Spc24, here from a lamprey (Petromyzontidae), is a kinetochore protein. The site studied ran along a helix, acidic at one end and more hydrophobic at the other, then across short strands to a second helix.

Target sequence: MEKNNQEKHLEVCDDIISFFTSDLKPKENMDMALEMQRNTMENWVVQSEDAIQALKDKMSLKMAREEMMLATNDLGAAKRELEQVEAELQQKLQEQEEQRQALARCLAELEEAKNLEKELKLQEEDITVELTDVIPSTKYMVHLLSKLTLVRFDYDADPQIVKGVVGNKTGVQPFELNTRQHSRSFIVNYLWSLVDSEW

Starting minibinder, with three helices and 81 residues: MRRRKRRRRKRKKRKLLREIPRFLEILLDRVDNSGDRKKVKKLLHLALFFQWFAYQGLNGGEDFDLDELEEFLRRAKKMAR

Computed backbone of the complex, before any changes:
């Protein structure tokens, strides 16, 4: 803003120097040429810096695209692996359910076998009692009855034939009756008539 | 339930088959000592019936009626007194 007196003197001196150097046109032309050269260099430097920065930006973008491409491939691979693991899990869950159902059937079969075994043991006991108690007791009762009645049945005969002998004073009297032809009452009365003839 | 009823009938049958011979032995001793079968004549009609049915039971035929077997025991007991 304010020029001191010393700056004004310098300006006057400069004006005088400029006046005595009447060849300023060549100097002005030199200064203009130097300024044009400086501006050209500065423009070239800025353009070079802009070109370098554009290359850096393109290189960074290329690297970012490559990183994104690799991440996308890794994500795709991980997704496929996850899908494969999920499918395998579903397969194993189905196998586990099938095994659980097979176990349930096996347990049901075991229970049925236990019930059958229990039933067979009861049948075995019944047969044992029949052979060791009921049959001998019945045979003994028949033996005593044959002594009282003097009637002996032929037990090897056809079950439909009532065959045997009756003991009497004169010896033995055979009999043979077909249960298809005669009632139980008739057979008993007939045998009684044979026995009673002695008594 | 069916097994319980069946086992009761089998036990009752076994009991009757063991008891009847005891009284038949007494009657047989009386007959052997006296030689007189007239005292047991009424039992003998029933005895012939049961003698045949005992045989049928042994050969897998028709089994005893438990009520008839009980009646036979009752008559045998009365006669053995």
């Amino acid at each position: 803003m304010e020029k001191n007196n010393q700056e004004k003197h310098l300006e006057v001196c400069d004006d005088i120097i400029s006046f005595f150097t009447s060849d300023l046109k060549p100097k002005e032309n030199m200064d203009m040429a130097l300024e044009m050269q400086r501006n050209t260099m500065e423009n070239w430097v800025v353009q070079s810096e802009d070109a370098i920065q554009a290359l850096k930006d393109k290189m960074s973008l290329k690297m970012a695209r490559e990183e994104m491409m690799l991440a996308t491939n890794d994500l795709g691979a991980a997704k496929r692996e996850l899908e494969q693991v999920e499918a395998e899990l579903q397969q194993k869950l189905q196998e586990q359910e099938e095994q659980r159902q097979a176990l349930a059937r096996c347990l049901a079969e075991l229970e049925e076998a236990k019930n059958l075994e229990k039933e067979l043991k009861l049948q075995e006991e019944d047969i044992t009692v029949e052979l060791t108690d009921v049959i001998p007791s019945t045979k003994y009762m028949v033996h005593l009855l044959s002594k009282l009645t003097l009637v002996r049945f032929d037990y090897d005969a056809d079950p439909q034939i009532v065959k045997g002998v009756v003991g009497n004073k004169t010896g033995v009297q055979p009999f043979e009756l077909n249960t298809r032809q005669h009632s139980r009452s008739f057979i008993v009365n007939y045998l009684w008539s044979l026995v009673d003839s002695e008594w | 339930m069916r097994r319980r009823k069946r086992r009761r009938r089998k036990r009752k049958k076994r009991k009757l088959l063991r008891e009847i011979p005891r009284f038949l032995e007494i009657l047989l001793d009386r007959v052997d000592n006296s030689g007189d079968r007239k005292k047991v004549k009424k039992l003998l009609h029933l005895a012939l019936f049961f003698q045949w049915f005992a045989y049928q039971g042994l050969n897998g035929g028709e089994d005893f009626d438990l009520d008839e077997l009980e009646e036979f025991l009752r008559r045998a007991k009365k006669m053995a007194r």

Structures and outcomes alike were inferred from computer predictions, not measured. Each trial altered the working design, meaning the best so far. Below, residues numbered above 100 belong to the target, and the rest to the binder.

## Trial 1: Positions 17 and 21

With alanine in place of Leu17 and leucine in place of Pro21, the design was expected to be a far weaker binder and was discarded. Both original residues rested on the target's Met141, and Pro21 also met Tyr140. Alanine may have left Met141 exposed, but the variant could not be placed reliably, and neither mutation was tested alone.

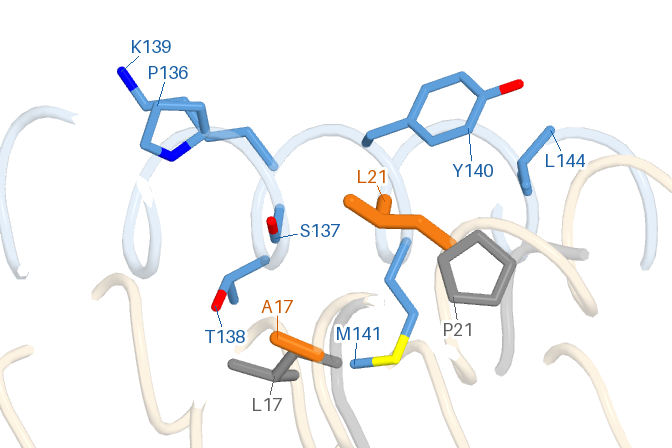
Ala17 and Leu21, laid onto the earlier pose near Tyr140 and Met141, with old side chains gray, new ones orange and target residues blue. Throughout, dashed lines are the polar contacts of just the one model drawn; only those that persist from model to model count as bonds in the text.

## Trial 2: Positions 17, 37 and 51

Glutamine in place of Leu17, lysine in place of Arg37 and leucine in place of Gln51 gave a much weaker predicted binder, also discarded. Arg37 had hydrogen-bonded to the target backbone at Lys147 and Leu148, an arrangement lysine might struggle to reproduce. Gln51 had bonded to Thr149 and the Val151 backbone. With no dependable model of the complex, the cause remained open.

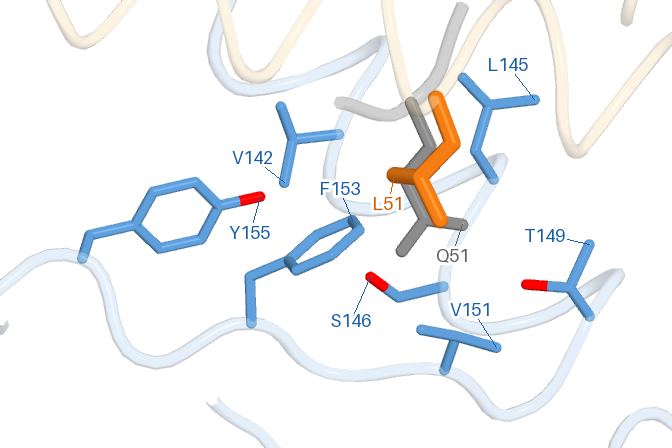
Leucine in place of Gln51, near the target's Thr149, Val151 and Phe153.

## Trial 3: Positions 14, 28 and 50

Glutamine in place of Arg14, methionine in place of Leu28 and tyrosine in place of Phe50 were expected to weaken binding and were dropped. Gln14 still lay against Val129 and Val134 and added a hydrogen bond to Asp133, while the other two kept their neighbors. These contacts did not explain the decline.

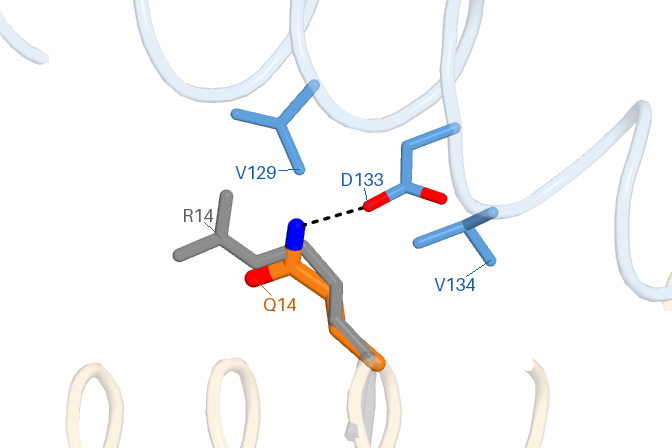
Glutamine in place of Arg14, beside the target's Val129, Asp133 and Val134.

## Trial 4: Positions 10, 25 and 47

This trial put asparagine in place of Lys10, leucine in place of Glu25 and tryptophan in place of Ala47. A far weaker binder was expected, and none was kept. The new contacts were uncertain, but asparagine could not preserve Lys10's salt bridge to Asp126, nor leucine Glu25's hydrogen bond to Tyr140. Tryptophan may also have crowded Leu145 and Thr149.

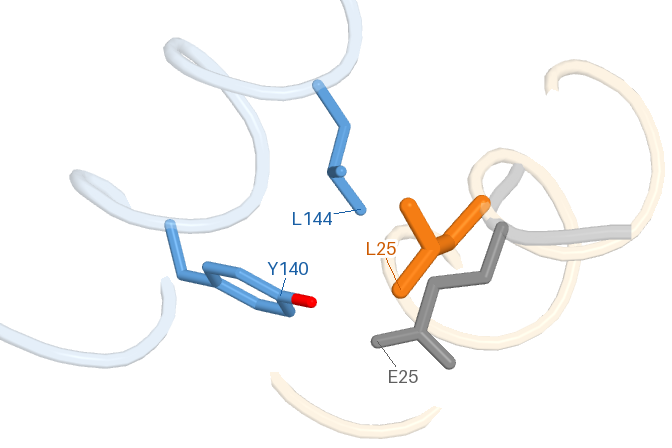
Leucine in place of Glu25, laid onto the earlier pose near the target's Tyr140 and Leu144.

## Trial 5: Positions 18, 58 and 72

Histidine in place of Arg18, methionine in place of Leu58 and tyrosine in place of Phe72 left predicted binding about the same, so the working design stood. His18 met Asp133 through a hydrogen bond instead of a salt bridge, Met58 traded Ile135 and Lys139 for Tyr155, and Tyr72 lost contact with Leu145. These positions seemed tolerant, unless the effects cancelled.

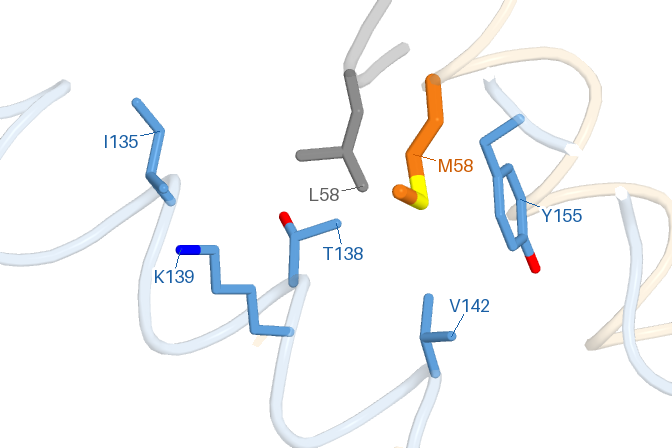
Methionine in place of Leu58, near the target's Thr138 and Tyr155.

## Trial 6: Positions 24 and 58

Carrying alanine in place of Leu24 and isoleucine in place of Leu58, the next variant was expected to be a much weaker binder and was set aside. Leu24 had covered Leu144, Leu145 and Leu148, a hydrophobic patch that alanine was probably too small to fill. No trustworthy placement emerged, and isoleucine's different branching may also have mattered.

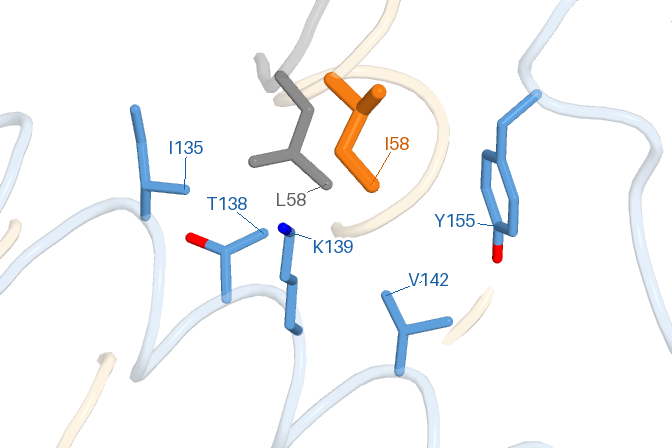
Isoleucine in place of Leu58, near the target's Ile135, Thr138 and Lys139.

## Trial 7: Positions 18 and 68

Phenylalanine in place of Arg18 and tyrosine in place of Glu68 sharply weakened predicted binding and were not retained. The binder's position became uncertain. Unlike arginine or histidine, phenylalanine offered Asp133 no polar partner, a plausible cost. Glu68 had only grazed Arg184, though its mutation could have contributed.

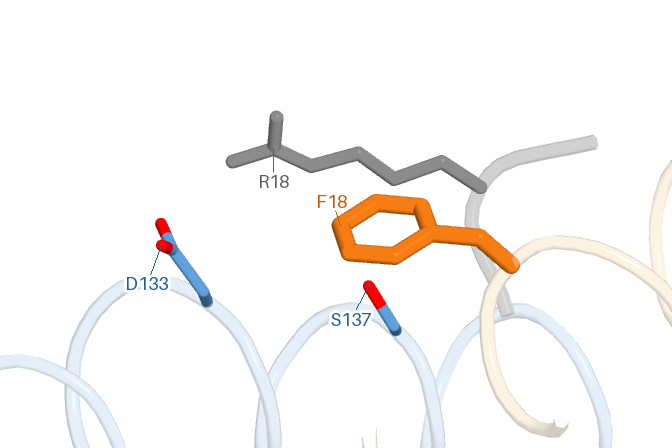
Phenylalanine in place of Arg18, beside the target's Asp133 and Ser137.

## Trial 8: Positions 21, 51 and 52

With isoleucine in place of Pro21, leucine in place of Gln51 and tyrosine in place of Trp52, the variant was expected to be a stronger binder. It became the working design.

Ile21 kept Tyr140 and Met141 and added Ser137, and removing proline may have steadied the helix. Leu51 gave up glutamine's hydrogen bonds and nestled among Val142, Leu145, Val151 and Phe153, nonpolar surroundings suited to leucine. Tyr52 retained Phe153 and Val162 while reaching Arg184, Ile187 and Val188. No single mutation could be credited, but Leu51's presence here suggested that its companions had caused the decline in trial 2.

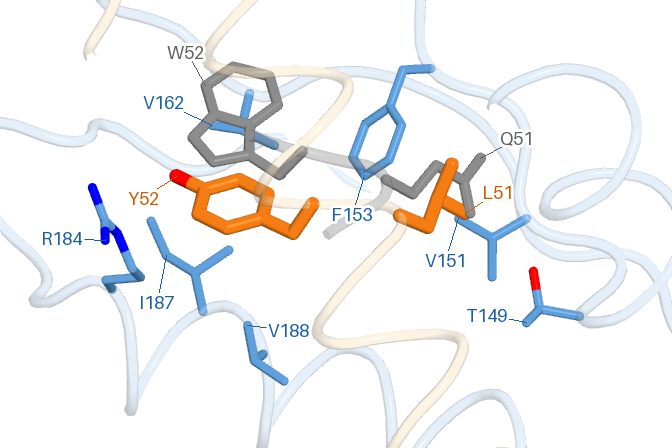
Leucine in place of Gln51 and tyrosine in place of Trp52, near the target's Val151, Phe153 and Val188.

## Trial 9: Positions 24 and 25

Glutamine in place of Leu24 and tyrosine in place of Glu25 produced a far weaker predicted binder, which was dropped. Both positions lost Leu144, and Tyr25 touched Tyr140 without the former hydrogen bond. The binder's Leu17 also came away from Met141. A polar amide probably suited the hydrophobic patch poorly.

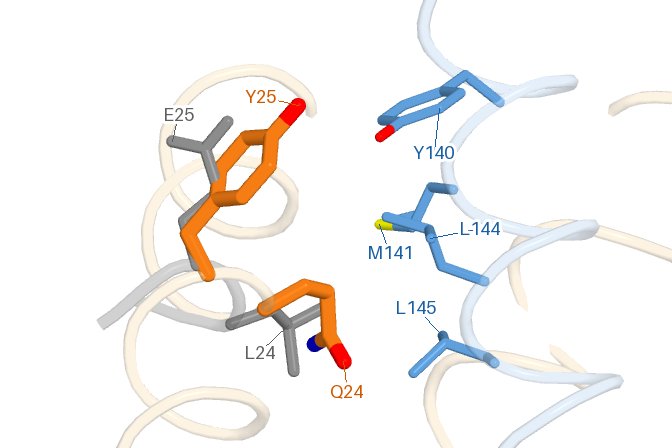
Gln24 and Tyr25 near the target's Tyr140, Leu144 and Leu145, with the old binder laid onto the new pose.

## Trial 10: Positions 31, 53 and 55

Lysine in place of Val31, histidine in place of Phe53 and phenylalanine in place of Tyr55 made little difference to expected binding and were not adopted. Lys31 reached Trp199 and His53 hydrogen-bonded to Arg184, while Phe55 held Phe153 and Tyr155 but lost Val162. New contacts alone did not ensure a gain.

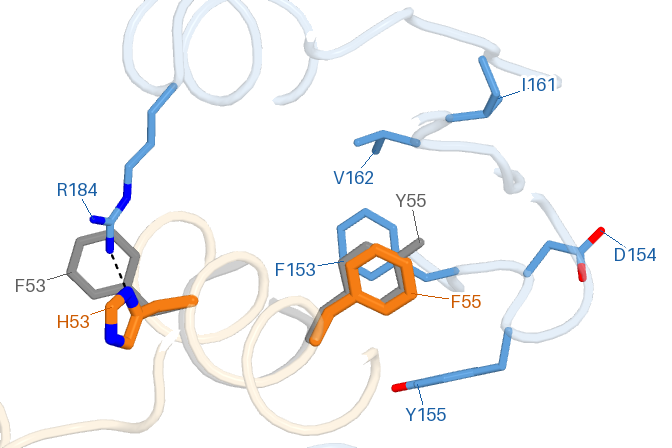
The new His53 and Phe55, near the target's Phe153, Tyr155 and Arg184.

## Trial 11: Positions 24, 48 and 53

With phenylalanine in place of both Leu24 and Leu48, and alanine in place of Phe53, a weaker binder was expected, and the working design stayed. Phe24 exchanged Leu144 for Leu148, Phe48 added Thr149 and Val195, and Ala53 lost Arg184. The rigid rings may have fitted less well than leucine, or trimming position 53 may have outweighed any gain.

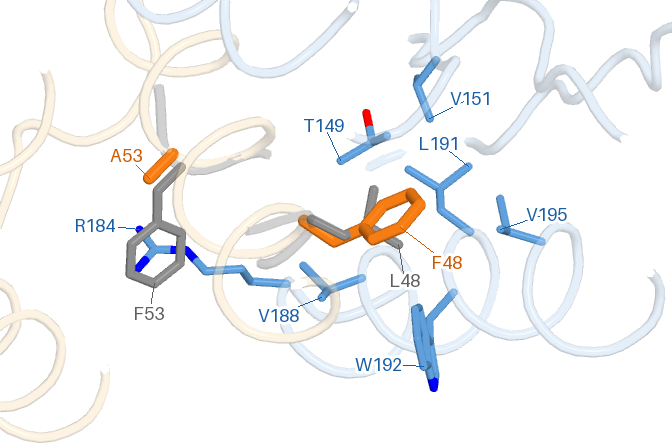
The new Phe48 and Ala53, near the target's Arg184, Trp192 and Val195.

## Trial 12: Positions 54 and 55

Leucine in place of Ala54 and phenylalanine in place of Tyr55 were expected to make a stronger binder, and both entered the working design. Where alanine had scarcely reached the target, Leu54 pressed against Met141 and Val142. Phe55 kept tyrosine's contacts with Phe153, Tyr155 and Val162. Filling hydrophobic space at position 54 seemed the likelier explanation, since Phe55 had also appeared in the neutral trial 10, although neither mutation was isolated.

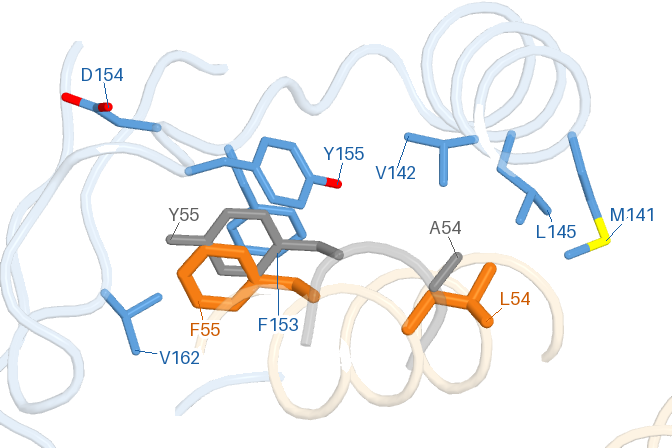
The new Leu54 and Phe55, near the target's Met141, Val142 and Tyr155.

## Trial 13: Positions 25 and 50

Asparagine in place of Glu25 and isoleucine in place of Phe50 yielded a much weaker predicted binder and were discarded. Asn25 still hydrogen-bonded to Tyr140 but no longer lay against it or Leu144, while Ile50 kept Leu145 and lost Met141. Side-chain reach apparently mattered beyond the hydrogen bond itself.

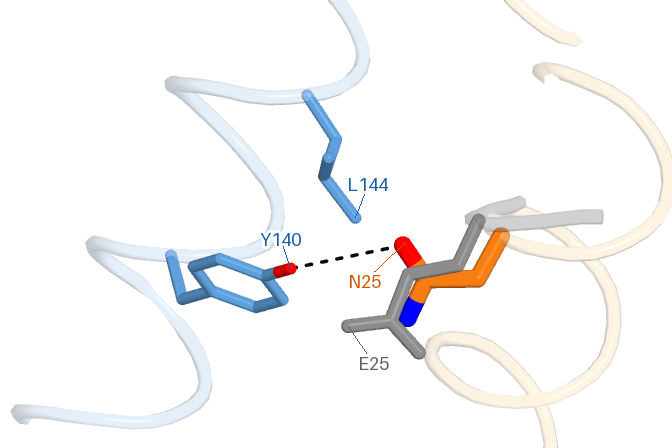
Asparagine in place of Glu25, beside the target's Tyr140 and Leu144.

## Trial 14: Positions 28 and 59

With isoleucine in place of Leu28 and arginine in place of Asn59, the variant was expected to bind about equally well and was not kept. Ile28 shifted from Lys147 to Leu144. Arg59 hydrogen-bonded to the backbone of Asp158, Pro159 and Ile161, perhaps only repaying the cost of immobilizing a long, hydrated side chain.

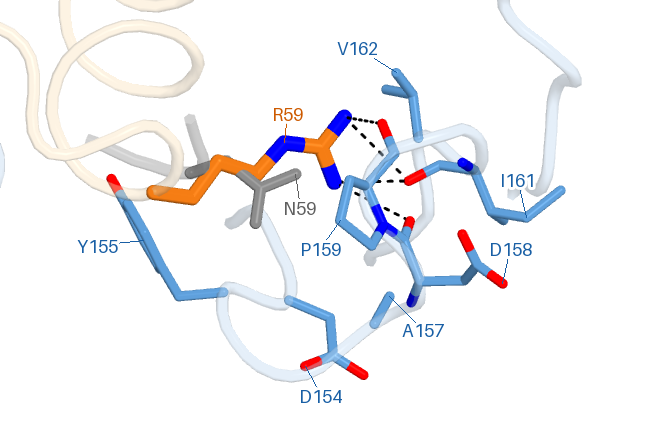
Arginine in place of Asn59, near the target's Asp158, Pro159 and Ile161.

## Trial 15: Positions 10 and 41

Leucine in place of Lys10 and arginine in place of Lys41 gave a comparable predicted binder, leaving the working design unchanged. Lys10 by then only brushed Asp126, and Leu10 rested on Val129 instead. Arg41 preserved lysine's contact with Trp192 and salt bridge to Asp196, suggesting that either long, positive side chain served.

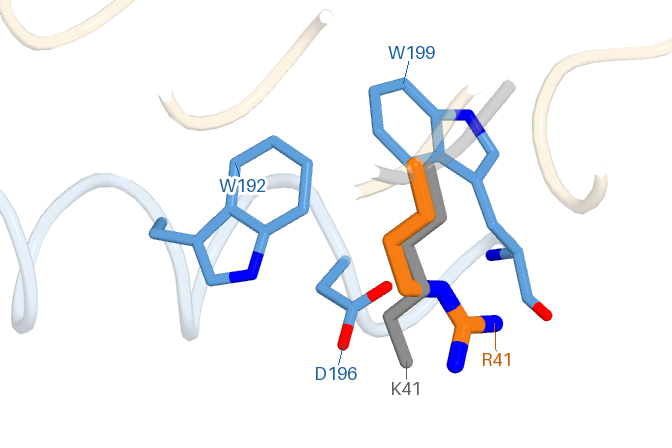
Arginine in place of Lys41, beside the target's Trp192 and Asp196.

## What the predictions favored

The best design came from trial 12 and was expected to be a far stronger binder than the start. It carried Ile21, Leu51, Tyr52, Leu54 and Phe55.

Final sequence: MRRRKRRRRKRKKRKLLREIIRFLEILLDRVDNSGDRKKVKKLLHLALFFLYFLFQGLNGGEDFDLDELEEFLRRAKKMAR

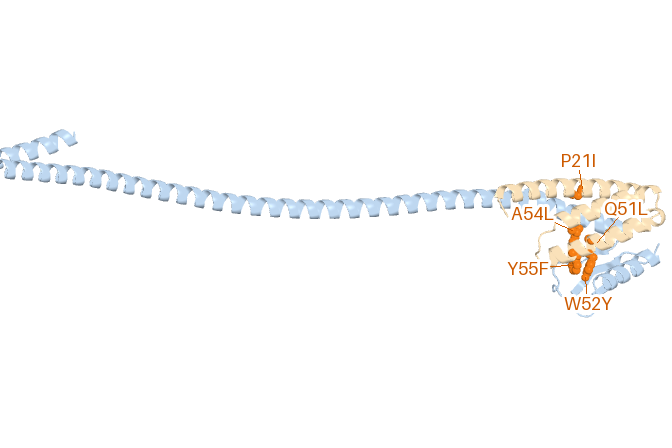
The final complex, with the target pale blue, the binder pale orange and side chains that differ from the start as orange spheres.

The predictions favored a broad hydrophobic center. The binder's aliphatic Leu17, Ile21, Leu24, Leu51 and Leu54 covered the target helix around Met141 and Leu145. Aromatic residues at 52 and 55 lay against Phe153 and Val162, and Leu44 and Leu48 met Trp192. Around this center, the favored designs kept polar partners: a hydrogen-bond donor at 18 for Asp133, glutamate at 25 for Tyr140, arginine at 37 for the target backbone and a positive charge at 41 for Asp196.

Because mutations always came in groups, the warnings were tentative. The predictions argued against small or polar residues at 17 and 24, phenylalanine at 18 and replacing Glu25. Extra hydrogen bonds at the edges brought no clear benefit, whereas both gains accompanied added nonpolar contact at the center.